# Fitting an antibody to a Mycena chromo domain protein

How can one binding surface suit both charged and oily side chains? The site on this chromo domain-containing protein from Mycena rosella mixes arginines and carboxylates with tryptophan and leucines, and any charge buried against it must make up for the water it loses. Nothing here is tested at the bench: all structures and binding effects are model predictions.

The target, possibly one domain of the full protein: MGTPNAAPGATDLRSAVEVESDNENDSDEEETGIEFFNGHRWESRRNLEFQVVWTDGDVTWEPLANVNDCAAMEEYLVHRNIDDPLLLSKHKFLINPALKATNA

The starting antibody Fv: VH: QVQLQESGPGLVKPSETLSLTCTVSGGSVSGFDLSWIRQPPGKGLEWIGYINKNGSTSYNPSLKSRVTISVDTAKNQFSLNLNSVTAADTAVYYCARDPSLLGDDDDDDDDVMVWGQGTPVTVSS VL: DIVMTQSPLSLPVTPGEPASMSCRSSQSRVRKYEINPVDWYLQKPGQSPQLLIYLIINRASGVSDRFSGSGSGTNFTLKISRVEAEDVGVYYCMQANPTRDTFGPGTKVDIK

The two are predicted to dock like this:
Amino acid sequence: MGTPNAAPGATDLRSAVEVESDNENDSDEEETGIEFFNGHRWESRRNLEFQVVWTDGDVTWEPLANVNDCAAMEEYLVHRNIDDPLLLSKHKFLINPALKATNA
Amino acid sequence: QVQLQESGPGLVKPSETLSLTCTVSGGSVSGFDLSWIRQPPGKGLEWIGYINKNGSTSYNPSLKSRVTISVDTAKNQFSLNLNSVTAADTAVYYCARDPSLLGDDDDDDDDVMVWGQGTPVTVSS
Amino acid sequence: DIVMTQSPLSLPVTPGEPASMSCRSSQSRVRKYEINPVDWYLQKPGQSPQLLIYLIINRASGVSDRFSGSGSGTNFTLKISRVEAEDVGVYYCMQANPTRDTFGPGTKVDIK
């Protein structure tokens, strides 16, 4: 029975501020954290999405607005030597193509 | 090759509903964002709205209370209804199909934006 | 609401020479990594508009490499490296926003 709902213990927010907290709130709230971005795609000319790997093991495609200004965004862009998401490839890209989003 | 063609009445009386249909041939409406745009005489382009590939709509806020965009997949068409028209709604109306950016890397006819030729609509009593 | 402006509104050009036009968005609050996707369209006389550039910098399929887009923040530029007679028409920028698309007023390009 793996760790079906262990991810809620993370103290992550789905917004811009991520705090590495010493307080013990993370286990009693239904919060999930972002582990890393596995890739990106232009869902449309109006919508850049990232494939997010969550600390609970879930993988979803999320629009830029949901994941803007977080540590995973910074790390993803730095690895691509890009400082502006505008410059991300218009072709879909996955670091690990074996990962499948549950909301694809 | 993909072609889009607008159809509907060229003359509509004030306070009535303008109904236009865009027919897609040589390609599909499914899997694409679909837009309506208009151009009043001698003026620039004005976006009316679009319906995305998942069926969600987004409309120009100045028109939102009067506009409906819908898709008929079986007929390979999408439509515009604009209620309660006035002379300010006189324009050439265009339909357009966005390129598919989610296609798997291969270039085909789906990677271009296609516009209809435009249909003039006059609102006059 | 977002207002797009374009400059110049009228641009007389000489074939063989470069040309440049600009577009500005009134968008006042932008989060660090939010982008305001901006497209460029050409409407040649008597024709439907056609997409030239999308997402600020990407040429649409079939568009000559004489056209290039650039910009950041609220200022965007379309350049034609070498004008040809067939480039005559009205150039519109458009800012895409999840809740609406907004066209600029257009830059009319004519051979002088």

Numbering runs sequentially along each chain. Antibody residues are labelled heavy or light, and all others belong to the target. Each mutant is compared with the template, the best design so far.

## Around Arg45 and Arg46

Heavy Asp98 forms salt bridges with Arg45 and Arg46. What does heavy Asp98Glu do? Predicted affinity is essentially unchanged, and the template stays. Glutamate keeps both bridges, suggesting that this position tolerates the extra length.

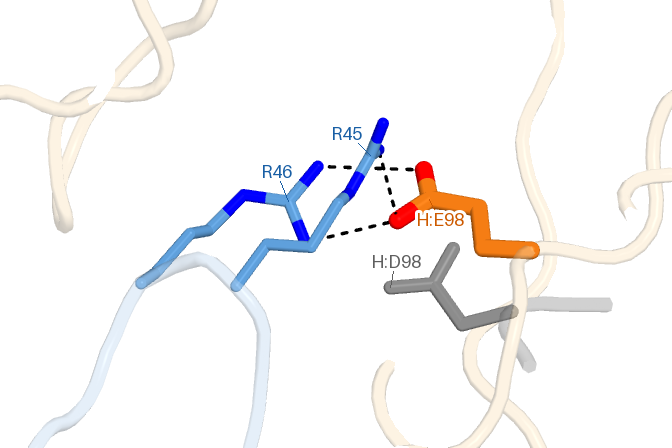
Heavy Asp98Glu beside Arg45 and Arg46, with the old side chain gray, the new one orange and target residues blue. These views use one predicted model apiece and draw its polar contacts as dashes; only those that persist from model to model count as bonds in the text.

Light Asp39 also pairs with Arg45. What follows from light Asp39Gly? Predicted affinity is higher, and this mutant becomes the template. Glycine makes no steady contact, but light Pro37 now rests on Trp42, and light Asp101 bridges to Arg45 as well as Arg46. Perhaps Asp39 cost more to bury than its salt bridge repaid.

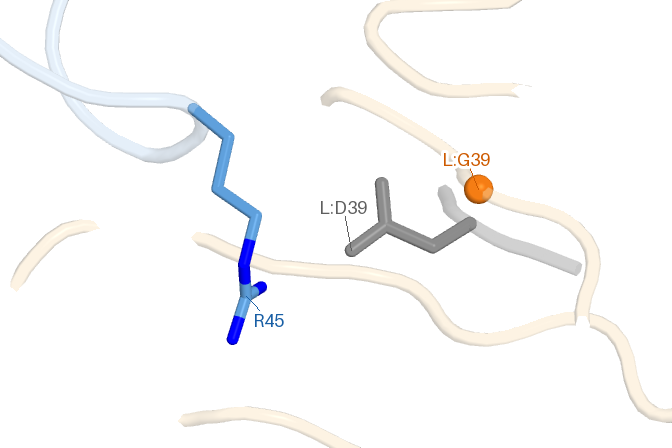
Light Asp39Gly near Arg45.

With light Asp101 bridging both arginines, how does light Asp101His fare? It has much lower predicted affinity. Histidine touches and hydrogen-bonds to Arg46, but a mostly neutral ring probably cannot replace the negative charge.

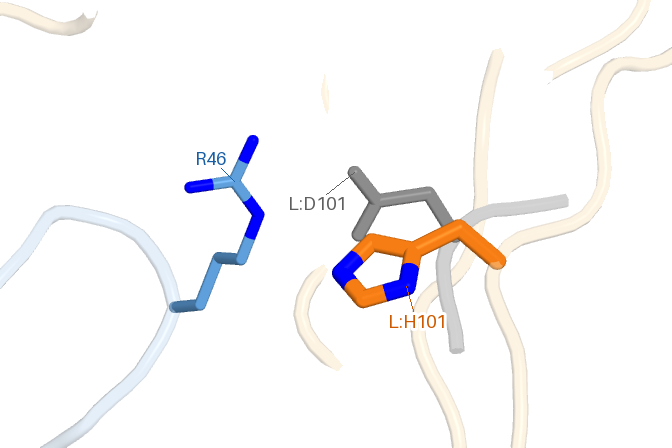
Light Asp101His beside Arg46, with the old binder laid onto the new pose.

Heavy Asp33 forms a salt bridge with Arg46. What about heavy Asp33Glu? The mutation lowers predicted affinity. Glutamate reaches both arginines, but heavy Asp98 loses its bridge to Arg46 and heavy Leu101 leaves Trp42 and Ser44. The longer side chain seems to disturb its neighbours.

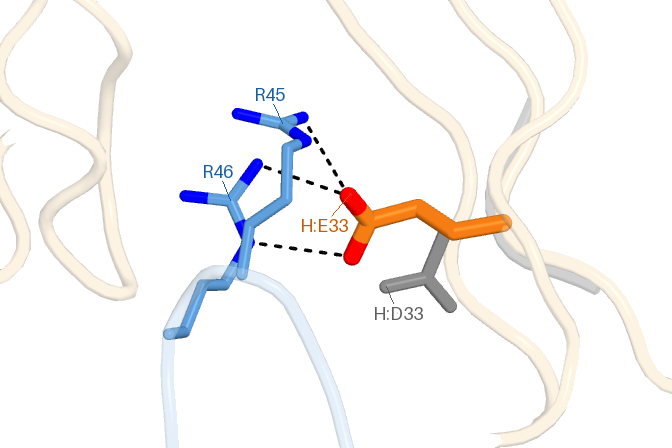
Heavy Asp33Glu with Arg45 and Arg46, the old binder overlaid on the new pose.

## Light CDR1 and its surroundings

Heavy Ser100 has no steady target contact, while light Ile35 lies against Trp42, Leu48, Leu64, Pro85 and Leu86. What happens with heavy Ser100Asp and light Ile35Leu together? Predicted affinity is higher, and both are carried forward. Heavy Asp100 makes no lasting contact, and light Leu35 keeps only Trp42 and Leu64. Light Tyr33, however, gains packing against Leu64 and Asn68 and a hydrogen bond to Glu74. The loop may sit better, though neither mutation can be credited alone.

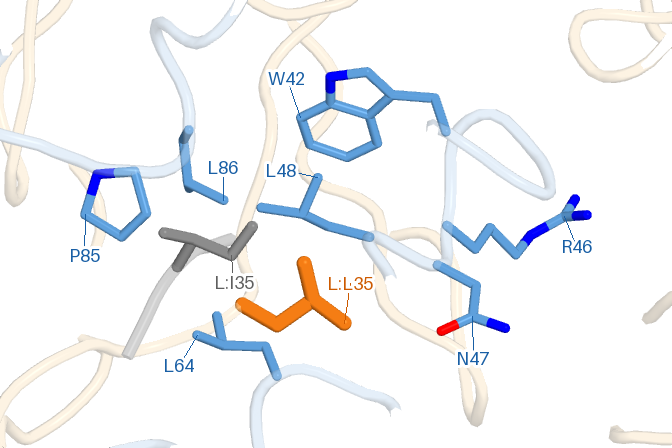
Light Ile35Leu among Trp42, Leu48, Leu64, Pro85 and Leu86.

Light Asn36 only grazes Leu86. Does light Asn36Asp matter? It does: predicted affinity is lower. Aspartate grazes the same leucine, while light Tyr33 loses its backbone hydrogen bond to Asn68 and light Leu35 trades Trp42 for Leu86. A charge beside this nonpolar patch may shift the loop.

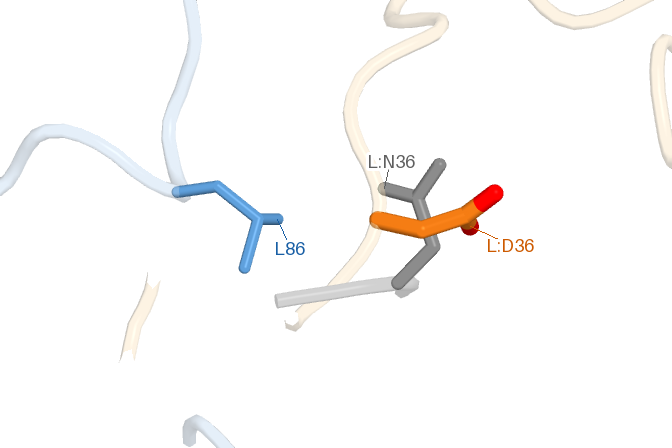
Light Asn36Asp next to Leu86.

Light Arg31 leans on Asn68. What does reversing its charge with light Arg31Glu do? Predicted affinity holds about level, so arginine stays. Glutamate leans on Asn68 too, suggesting that the sign of the charge matters little here.

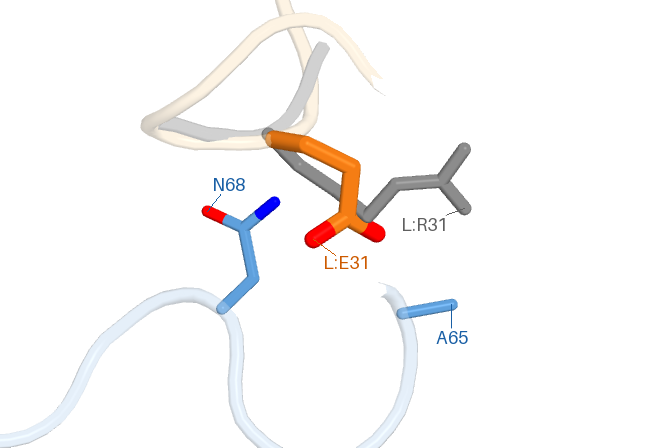
Light Arg31Glu near Ala65 and Asn68.

## Trp42 and the arginine loop

Heavy Tyr50 packs against Arg46, and light Leu55 against Trp42 and Arg45. How does heavy Tyr50Gly combined with light Leu55Glu fare? Predicted affinity is far lower. Glycine loses the contact, glutamate touches Trp42 and Arg45 without forming a salt bridge, and heavy Asp33 and Asp98 both lose their bridges to Arg46. Removing a supporting ring or burying a charge could each be responsible.

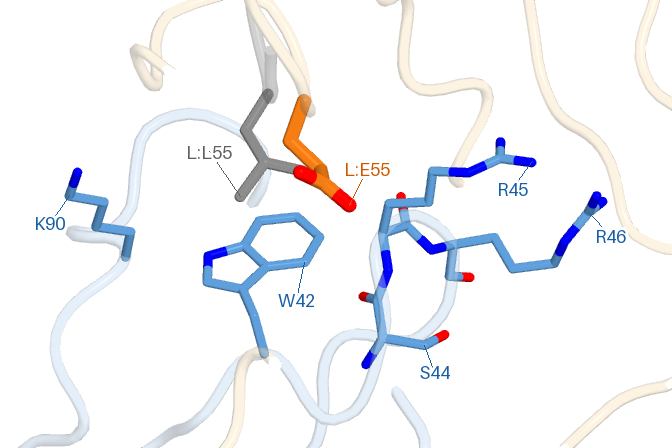
Light Leu55Glu amid Trp42, Ser44, Arg45, Arg46 and Lys90.

What if only the leucine against Trp42 and Arg45 changes, through light Leu55Met? This mutant's predicted affinity is lower. Methionine keeps both contacts and reaches Lys90, but light Tyr54 stops packing on Lys90 and light Leu35 leaves Trp42. Leucine's branched shape may fit better than a flexible chain.

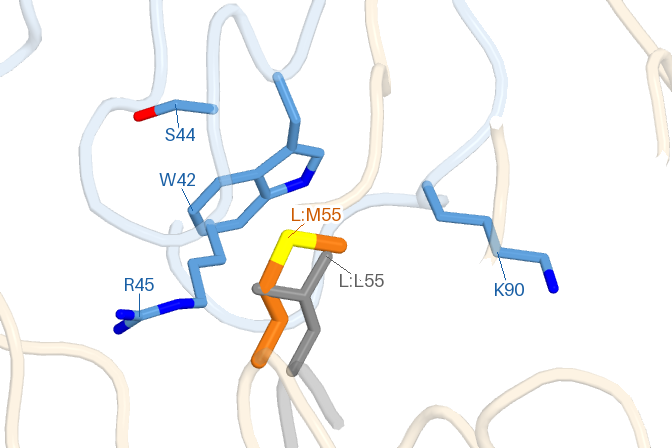
Light Leu55Met with Trp42, Ser44, Arg45 and Lys90.

And light Leu55His, at the same spot against Trp42 and Arg45? Predicted affinity is much lower. Histidine adds hydrogen bonds to the backbone of Ser44 and Arg45, yet heavy Leu101 loses Arg45 and light Tyr54 loses its hydrogen bond to Lys90. A polar ring appears to suit this space poorly.

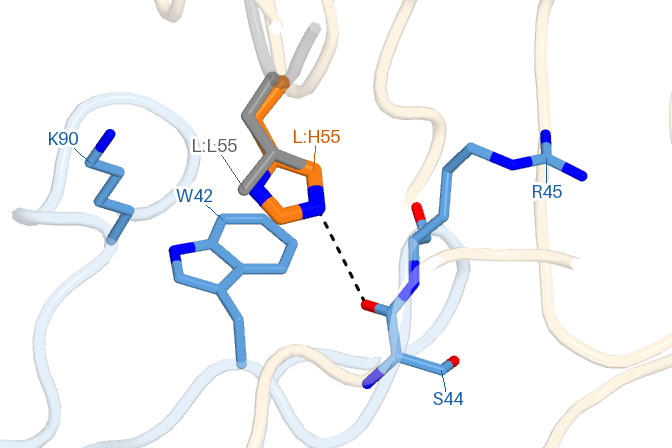
Light Leu55His with Trp42, Ser44, Arg45 and Lys90.

What comes of replacing heavy Asp33, the partner of Arg46, through heavy Asp33Tyr? The result is lower predicted affinity. Tyrosine hydrogen-bonds to Glu43 and Ser44 and touches Arg46, but the salt bridge is gone, as is that between light Asp101 and Arg45. Taken with the glutamate mutant, this suggests that both charge and short length count.

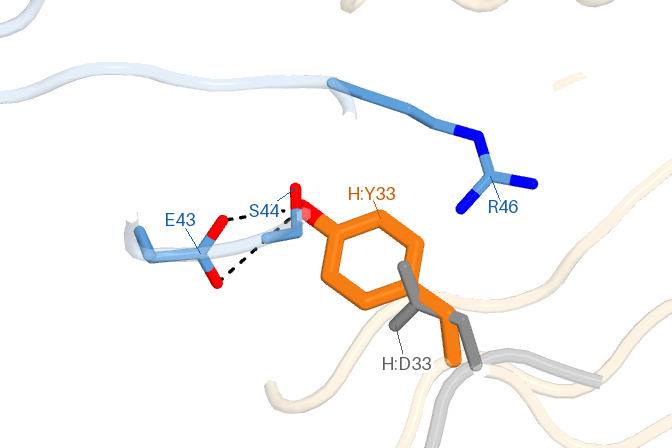
Heavy Asp33Tyr beside Glu43, Ser44 and Arg46.

## Arg41, Lys90 and light CDR3

Heavy Leu102 rests on Arg41 and Glu43, while light Tyr54, in the framework, touches and hydrogen-bonds to Lys90. What do heavy Leu102Tyr and light Tyr54Arg do together? They give much lower predicted affinity. Heavy Tyr102 keeps the leucine's partners, whereas light Arg54 puts a positive charge near Lys90. Repulsion is a plausible cause, although heavy Asp111 gains a bridge to that lysine and neither mutation is tested alone.

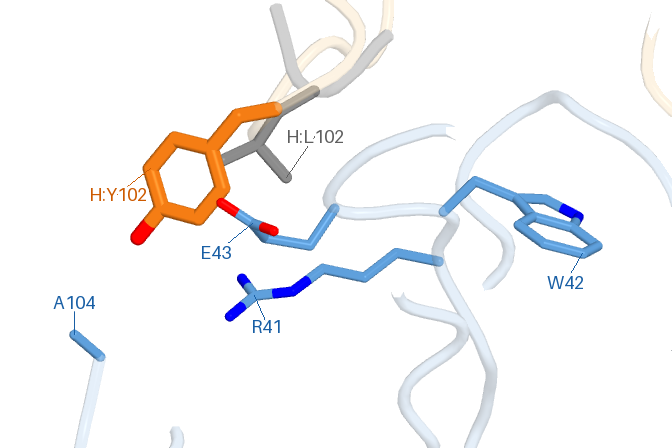
Heavy Leu102Tyr near Arg41, Trp42 and Glu43.

Light Asn97 just brushes Arg46. What is the effect of light Asn97Asp? Predicted affinity is far lower. Aspartate finds no steady partner, and light Tyr33 loses Leu64. These small contact changes do not explain so large a drop.

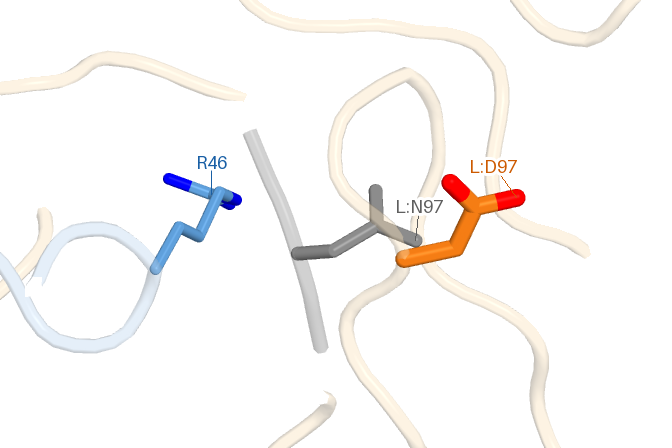
Light Asn97Asp near Arg46.

## Ala65, Asn68 and Glu74

Light Arg31 still leans on Asn68. How does light Arg31Tyr compare? Predicted affinity is higher, making this the new template. The ring covers Ala65 as well as Asn68, light Leu35 moves from Trp42 to Ala65, and light Pro37 gains Leu86. A broad, uncharged side chain probably suits this helix end better than arginine or glutamate.

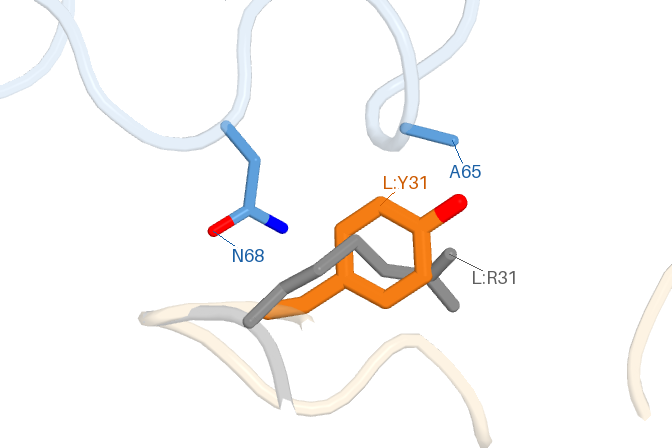
Light Arg31Tyr against Ala65 and Asn68.

With light Tyr31 on Ala65 and Asn68, what does light Tyr31Lys do? Lysine gives lower predicted affinity. It touches only Asn68, and light Leu35 also loses Ala65, supporting the idea that covering this alanine helps.

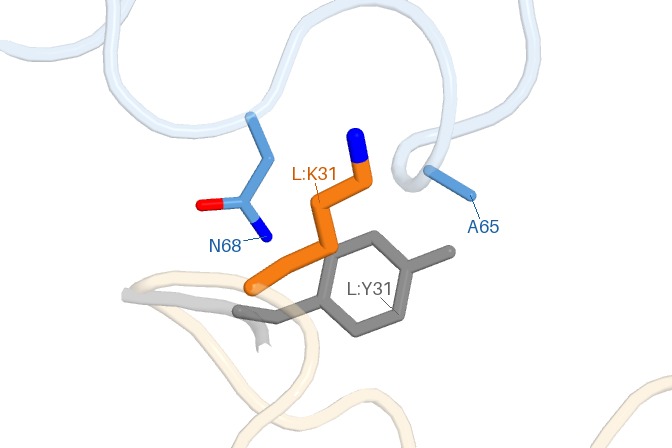
Light Tyr31Lys near Ala65 and Asn68.

Light Lys32 forms a salt bridge with Glu74, touches Asp69 and hydrogen-bonds to Asn68 through its backbone. What about light Lys32Gln? Predicted affinity is lower. Glutamine keeps the Asn68 and Asp69 contacts but not the bridge, and light Leu35 loses Ala65. This acidic patch likely prefers a positive partner.

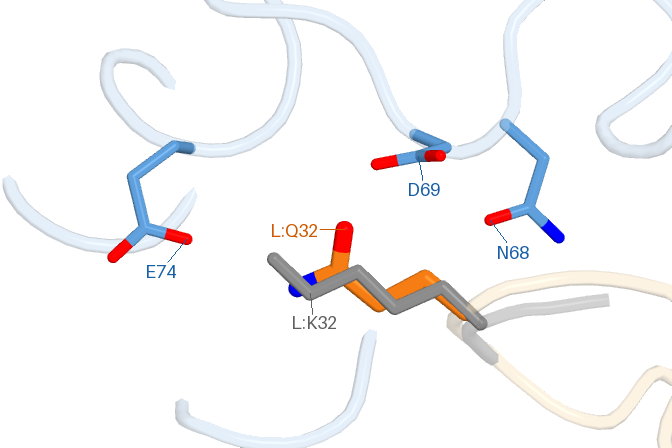
Light Lys32Gln with Asn68, Asp69 and Glu74.

## The whole interface

The best design carries heavy Ser100Asp and light Arg31Tyr, Ile35Leu and Asp39Gly. Its predicted affinity is much higher than that of the starting antibody, and its interface is modelled with confidence.

The final sequence: VH: QVQLQESGPGLVKPSETLSLTCTVSGGSVSGFDLSWIRQPPGKGLEWIGYINKNGSTSYNPSLKSRVTISVDTAKNQFSLNLNSVTAADTAVYYCARDPDLLGDDDDDDDDVMVWGQGTPVTVSS VL: DIVMTQSPLSLPVTPGEPASMSCRSSQSRVYKYELNPVGWYLQKPGQSPQLLIYLIINRASGVSDRFSGSGSGTNFTLKISRVEAEDVGVYYCMQANPTRDTFGPGTKVDIK

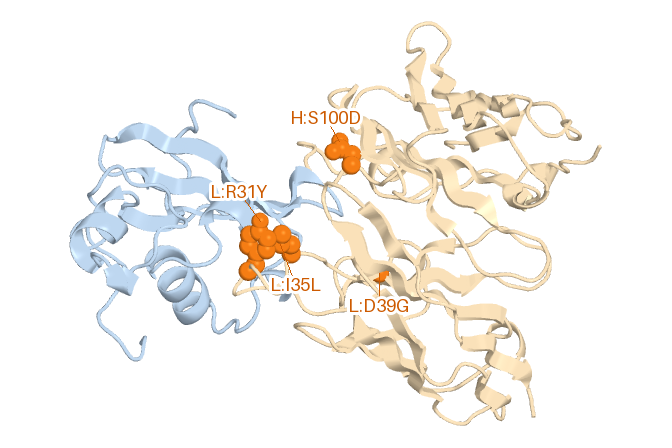
The final complex, with the target pale blue, the binder pale orange and side chains that differ from the start as orange spheres.

What does this target want? At Arg45 and Arg46, the predictions favor well-placed carboxylates: aspartate at heavy 33 and light 101, and aspartate or glutamate at heavy 98. More acid is not automatically better, since glycine is preferred at light 39 and asparagine at light 36 and 97.

Against Trp42 they favor leucine at light 55 over methionine or histidine. On the neighbouring patch they favor tyrosine at light 31 to cover Ala65, and lysine at light 32 to meet Glu74. Light Tyr33 and heavy Leu101 also pack broadly, though neither is varied. Heavy Tyr50, heavy Leu102 and light Tyr54 are replaced only in double mutants, so the case for keeping each is less certain.

The predictions argue against charges without partners, like charges side by side, and mutations that gain contacts while disrupting those of their neighbours.